Side-chain swaps in a minibinder against NADPH-dependent 7-cyano-7-deazaguanine reductase

A tryptophan on a helix is the landmark of this site on bacterial NADPH-dependent 7-cyano-7-deazaguanine reductase. Beside it are a loop bearing a glutamate and strands that present a proline and a phenylalanine. The binder, a 65-residue helical protein, meets this surface with its second and third helices. All structures and effects on binding here come from computation, not experiment.

Target sequence: MIETFLNPNPERDYVIHCECAEFTCLCPKTGQPDFATIHTSYIPDKKCFELKSYKIYLWSYRNEGAFHEKVTNQILNDLVSAVEPRWMEVRAVFNIRGGITTTITATHGNKPI

Starting binder: GLRRRVERFRREVDRFIREGSKDERISRRLYFAFRRLWMEADEAGDEELKEMLMEIWRAFVKHLQ

This is the structural model for those sequences.
Amino acid sequence: MIETFLNPNPERDYVIHCECAEFTCLCPKTGQPDFATIHTSYIPDKKCFELKSYKIYLWSYRNEGAFHEKVTNQILNDLVSAVEPRWMEVRAVFNIRGGITTTITATHGNKPI
Amino acid sequence: GLRRRVERFRREVDRFIREGSKDERISRRLYFAFRRLWMEADEAGDEELKEMLMEIWRAFVKHLQ
């Protein structure tokens, strides 16, 4: 479960950027690991997510077989449901595989600034 | 070589699990070591080492829950 705490500065729009370099999920076709850095940027409304629970949440994918596009959007949806931000973007940078590096960006809301 | 490094890594992970450790600094170091060894084995096309690494990975992940 993604834990949250009250936004200490609800009167202004500011961006929080969190980066997790330890993200791993499994290729659904081969069962082999896919490695990524997950970048989460959001403008909080009433709540901010707690970083330890965010790390644990992302680690929960380590045994999940998932397409890169699906997992990136799932992360966005889960974080949005927990935090209810004014705007959020999740950008997953997957490590090179077969000579191709994939970056997937999923966005919620309109950035007010 | 790569095989010797993978065998040493297995012993490190086995010790981490045997000691019941969940120390974040150690688990993070082991994660990045796995990542490096996997990419080297994959680049070399060494399916035997990749299978050894997957066995190590599954035990590591299960231990950390």

The first mutant, F32S with R35P, is a poorer predicted binder than the start. Binder Phe32 normally rests against target Ala21 and Glu22, while binder Arg35 lies on target Phe35 and hydrogen-bonds to Asn95 and the Ala21 backbone. The mutant cannot be placed reliably, plausibly because serine offers little surface and proline disrupts the helix.

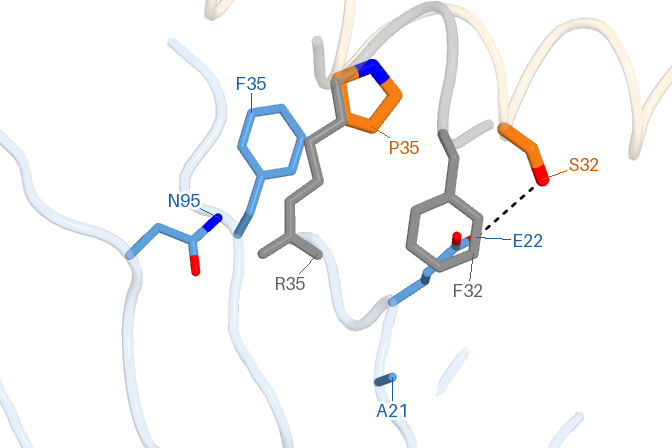
F32S and R35P, with old side chains in gray, new ones in orange, and target Ala21, Glu22, Phe35 and Asn95 in blue. Throughout, dashed lines are the polar contacts of just the one model drawn; the discussion ignores those that don't recur across predictions.

Y31K with R35F is disfavored by the calculation. Binder Tyr31 touches target Glu22 and Trp59 and hydrogen-bonds to Thr24 and the backbone of Glu22 and Phe23. No dependable binding mode emerges after the swaps. Lysine may put a charge where a ring fits better, though the loss of binder Arg35 could also matter.

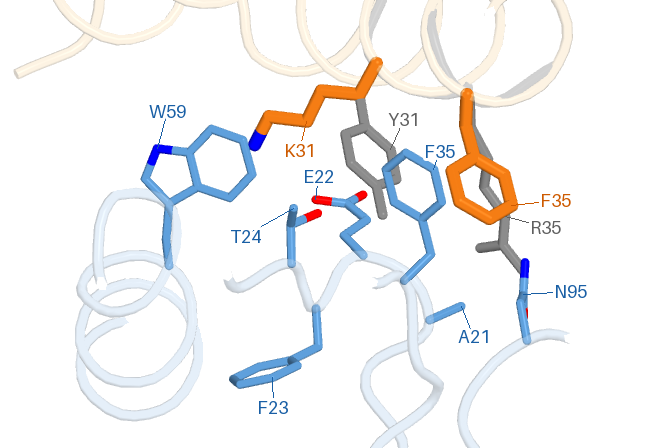
Y31K and R35F laid onto the earlier design's pose, near target Glu22, Thr24, Phe35 and Trp59.

R28S with Y31F ranks higher and becomes the incumbent, the design that further swaps build on. Binder Ser28 hydrogen-bonds to target Glu22, replacing the arginine's salt bridge. Binder Phe31 gives up the tyrosine's hydrogen bonds but packs against target Thr24 and Phe35 as well as Glu22 and Trp59. Binder Arg35 loses its hydrogen bonds too. Nonpolar packing may be worth more here than those polar links, although neither swap is tested alone.

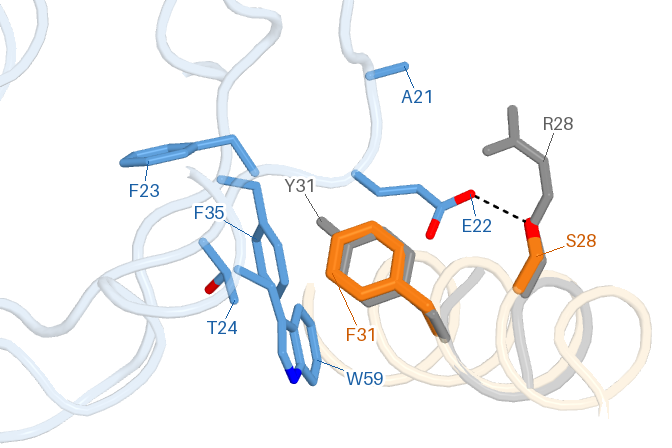
R28S and Y31F beside target Glu22, Thr24, Phe35 and Trp59.

With S28R, R35K and W38F, predicted binding is weaker. The restored Arg28 pairs with target Glu22 but also approaches the like charge of target Lys55. Binder Lys35 keeps contact with target Phe35 and hydrogen-bonds to Asn95, while binder Phe38 meets target Gln32, Pro33 and Phe35 as the tryptophan does. Repulsion or the smaller ring may outweigh the gains elsewhere, which include salt bridges to target Lys55 and Arg97.

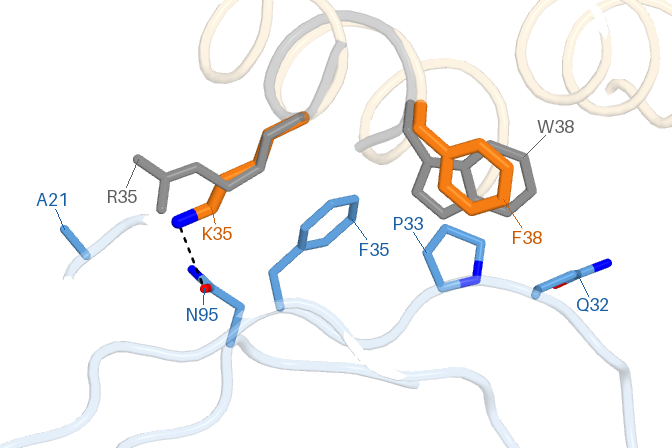
R35K and W38F with target Gln32, Pro33, Phe35 and Asn95.

The mutant carrying F31Q, F32L and F60R ranks far lower. It removes the binder rings that cover the patch around target Glu22, and puts a charge where binder Phe60 grazes target Trp59. Its placement is uncertain, but lost aromatic surface is a reasonable suspect.

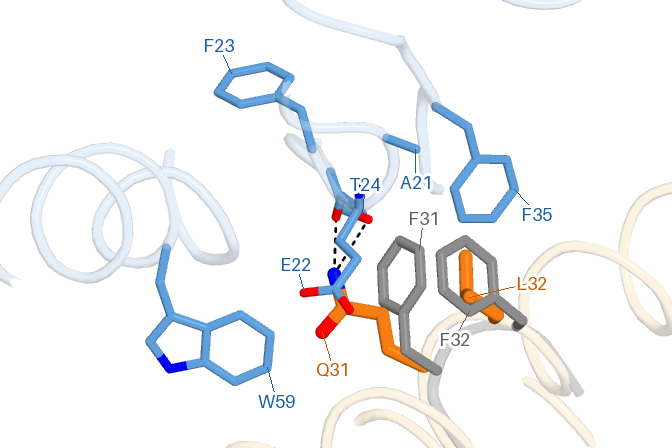
F31Q and F32L near target Ala21, Glu22, Phe35 and Trp59.

Combining F31N, W38I and M54Y is predicted to be strongly deleterious. In the incumbent, binder Phe31 and Trp38 both touch target Phe35, and Trp38 and Met54 share target Pro33. The mutant yields no trustworthy complex, perhaps because it disturbs both ends of this nonpolar patch at once.

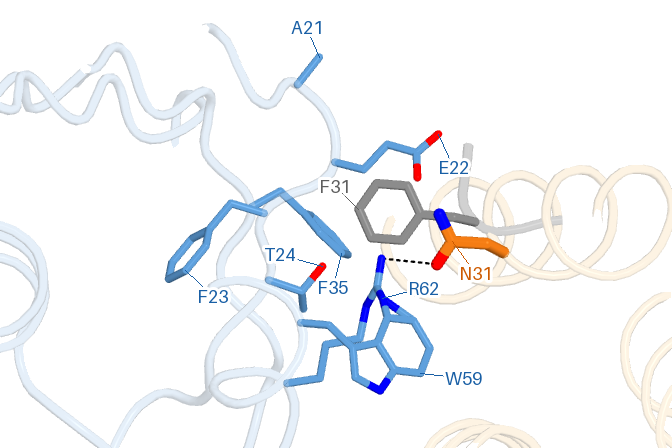
F31N among target Glu22, Thr24, Phe35 and Trp59.

S28E with F32Q makes a much poorer predicted binder. Both original side chains contact target Glu22, Ser28 by a hydrogen bond and Phe32 by packing. The new geometry is unresolved, but a glutamate facing that acid would be expected to repel it, and glutamine lacks the ring's broad face.

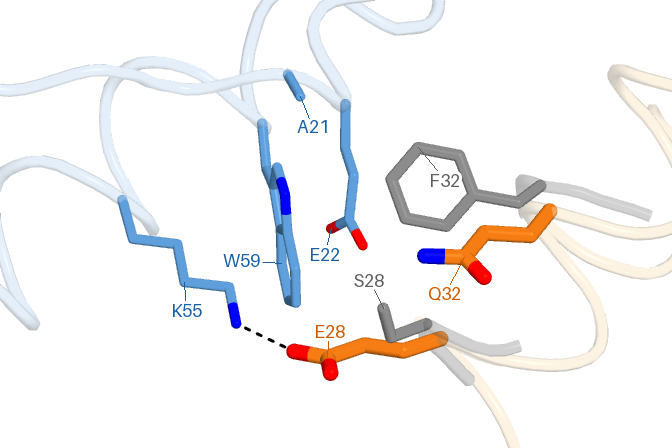
S28E and F32Q with target Ala21, Glu22, Lys55 and Trp59.

The calculation disfavors F32H with V61Y. Histidine brings a more polar ring to target Ala21 and Glu22, and tyrosine adds bulk where binder Val61 fits against target Trp59 and Arg62. Either could be costly, and without a reliable fit the contacts cannot say which.

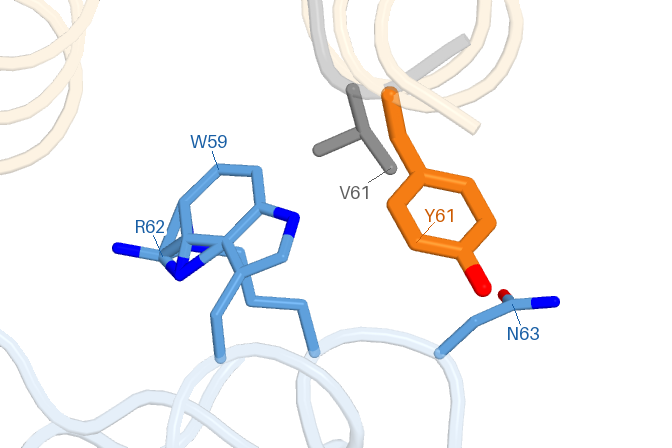
V61Y next to target Trp59, Arg62 and Asn63.

F32L with M54Q ranks lower. Binder Leu32 makes no lasting contact, so the packing on target Ala21 and Glu22 is lost. Binder Gln54 trades the methionine's contact with target Pro33 for one with Gln32 and a hydrogen bond to the Gly31 backbone, and binder Arg35 regains its bond to target Ala21. Added hydrogen bonds apparently fail to repay the missing nonpolar contacts.

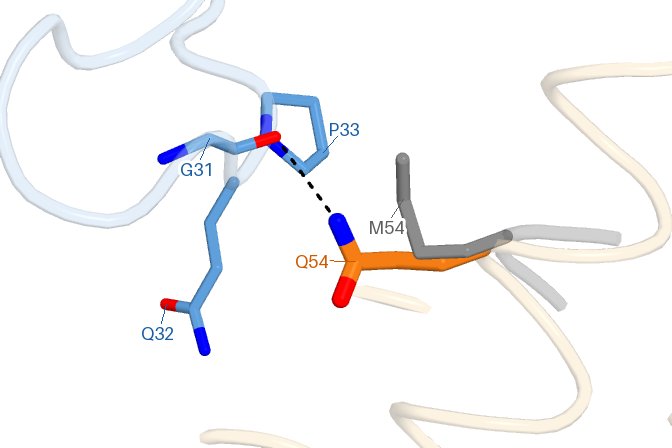
M54Q beside target Gly31, Gln32 and Pro33.

For R35V, W38I and M54L together, predicted binding is far weaker. The original side chains jointly cover target Gln32, Pro33 and Phe35, and the mutant finds no convincing position. All the replacements are hydrophobic, which suggests that reach and shape matter too. Beta-branched valine is also a poorer helix former than arginine.

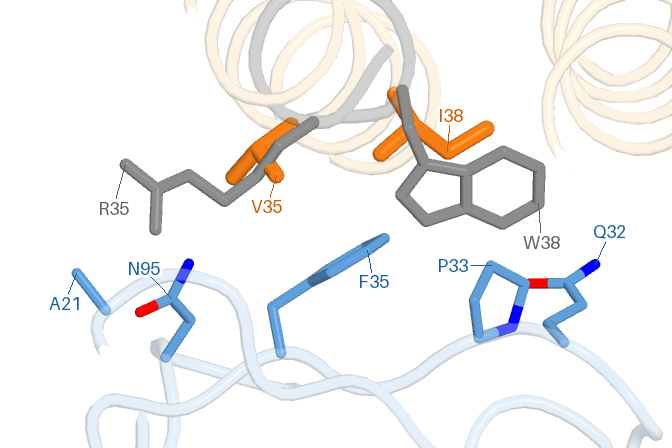
R35V and W38I near target Gln32, Pro33, Phe35 and Asn95.

R35K with L64Q is predicted to be beneficial, and both swaps are kept. Binder Lys35 lies on target Phe35 as arginine does, probably using its long hydrocarbon stem. Binder Gln64 brushes target Trp59 and Arg62, where leucine only skims Trp59. Elsewhere, binder Phe31 gains target Phe23 and binder Val61 gains Asn63, while Phe31 and Trp57 both stop packing against target Trp59. A small shift in seating may explain the gain.

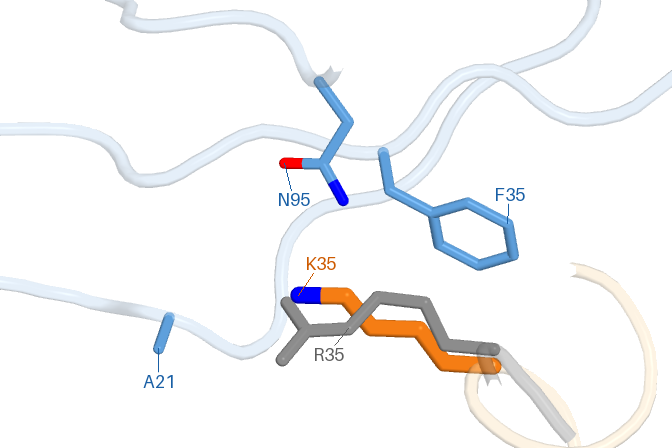
R35K with target Ala21, Phe35 and Asn95.

The F34Y, H63Y and Q65M mutant is favored by the calculation and takes over as the incumbent. Binder Tyr34 keeps the ring contact with target Pro33 and Phe35, binder position 63 still has no stable partner, and position 65 still only grazes target Asn63. The benefit may be indirect: binder Met54 now reaches target Gln32 and binder Gln64 hydrogen-bonds to Arg62, although Val61 leaves target Asn63.

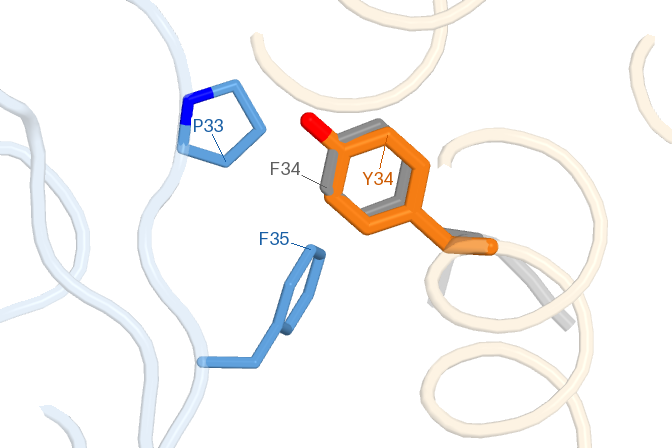
F34Y against target Pro33 and Phe35.

Predicted binding is much weaker with F31L, F32Y and M65V. The incumbent's Phe31 nestles among target Glu22, Phe23, Thr24 and Phe35, and leucine may fill that space poorly. Tyrosine adds a hydroxyl near target Ala21 and Glu22. The mutant's orientation is doubtful, but these swaps seem likelier causes than the loss of binder Met65, which hardly meets the target.

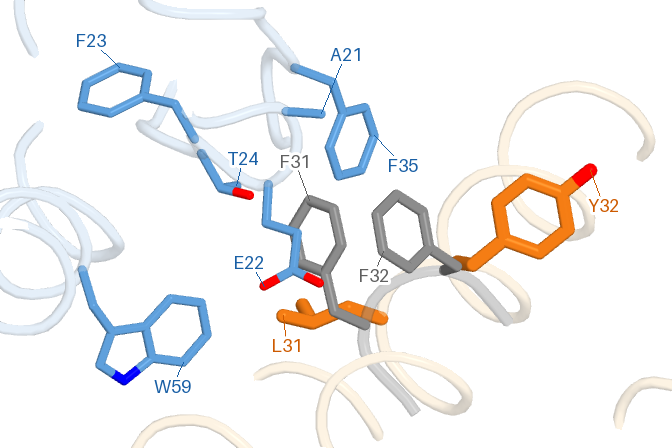
F31L and F32Y among target Ala21, Glu22, Phe23, Thr24 and Phe35.

S28R, W38F and K50L together are strongly disfavored. Binder Arg28 leans on target Glu22 without the serine's hydrogen bond, Phe38 keeps the tryptophan's partners, and Leu50 is as marginal to target Gln32 as lysine is. The contacts hardly explain so large a drop, but S28R and W38F also occur together in an earlier losing mutant, which casts suspicion on one or both.

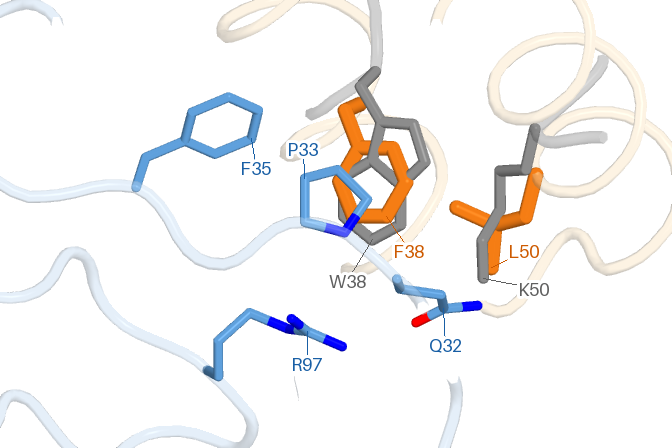
W38F and K50L near target Gln32, Pro33, Phe35 and Arg97.

Y34F, W38Y and M65Q give a poorer predicted binder. The reversions at binder positions 34 and 65 leave their contacts unchanged. Binder Tyr38 holds target Pro33 and Phe35 but misses Gln32, which binder Met54 also loses. The larger tryptophan ring system may simply cover this strand better.

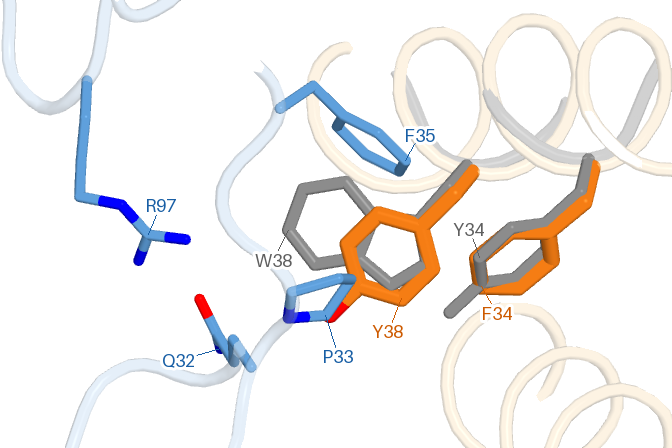
Y34F and W38Y with target Gln32, Pro33, Phe35 and Arg97.

The mutant with E12D, I26E and K50M ranks higher and is kept. Binder positions 12 and 26 have no persistent target contact before or after, and Met50, like lysine, only skims target Gln32. Binder Trp57 gains packing against target Thr24, but the swapped residues' own contacts do not explain the result.

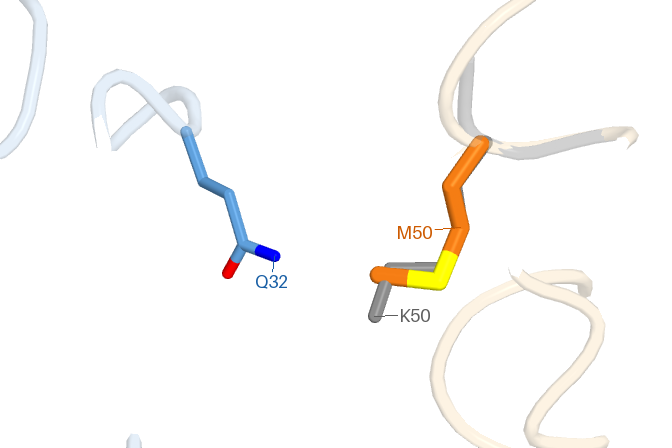
K50M beside target Gln32.

That mutant is the best design overall, ranking far above the start with a confidently predicted interface. It carries E12D, I26E, R28S, Y31F, F34Y, R35K, K50M, H63Y, L64Q and Q65M.

Final binder: GLRRRVERFRRDVDRFIREGSKDERESSRLFFAYKRLWMEADEAGDEELMEMLMEIWRAFVKYQM

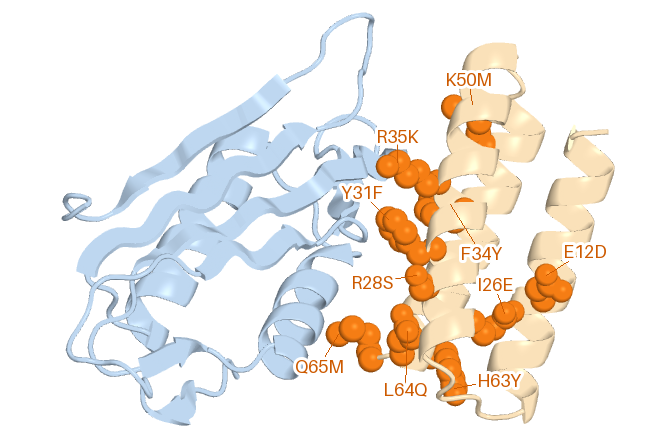
The whole final complex, with the target in pale blue, the binder in pale orange and side chains that differ from the start as orange spheres.

For this target, the predictions favor an aromatic face on the binder's second helix: Phe31 against target Glu22, Phe23, Thr24 and Phe35, Phe32 over Ala21 and Glu22, and Tyr34 and Trp38 on Pro33 and Phe35. Around that face they favor a small polar Ser28 toward target Glu22 and a long-stemmed Lys35 on target Phe35, with binder Glu24 pairing with target Lys55. On the third helix, flexible Met54 covers target Gln32 and Pro33, while Trp57 and Val61 pack against target Arg62 and Gln64 hydrogen-bonds to it.

Because the swaps always come in groups, advice on any one position is an inference. Still, every mutant that replaces binder Phe32, Trp38 or Met54, or puts a nonaromatic residue at position 31, ranks lower. The predictions also argue against a charge at binder position 28, against proline, valine or phenylalanine at position 35, and against giving up nonpolar packing to gain hydrogen bonds or salt bridges.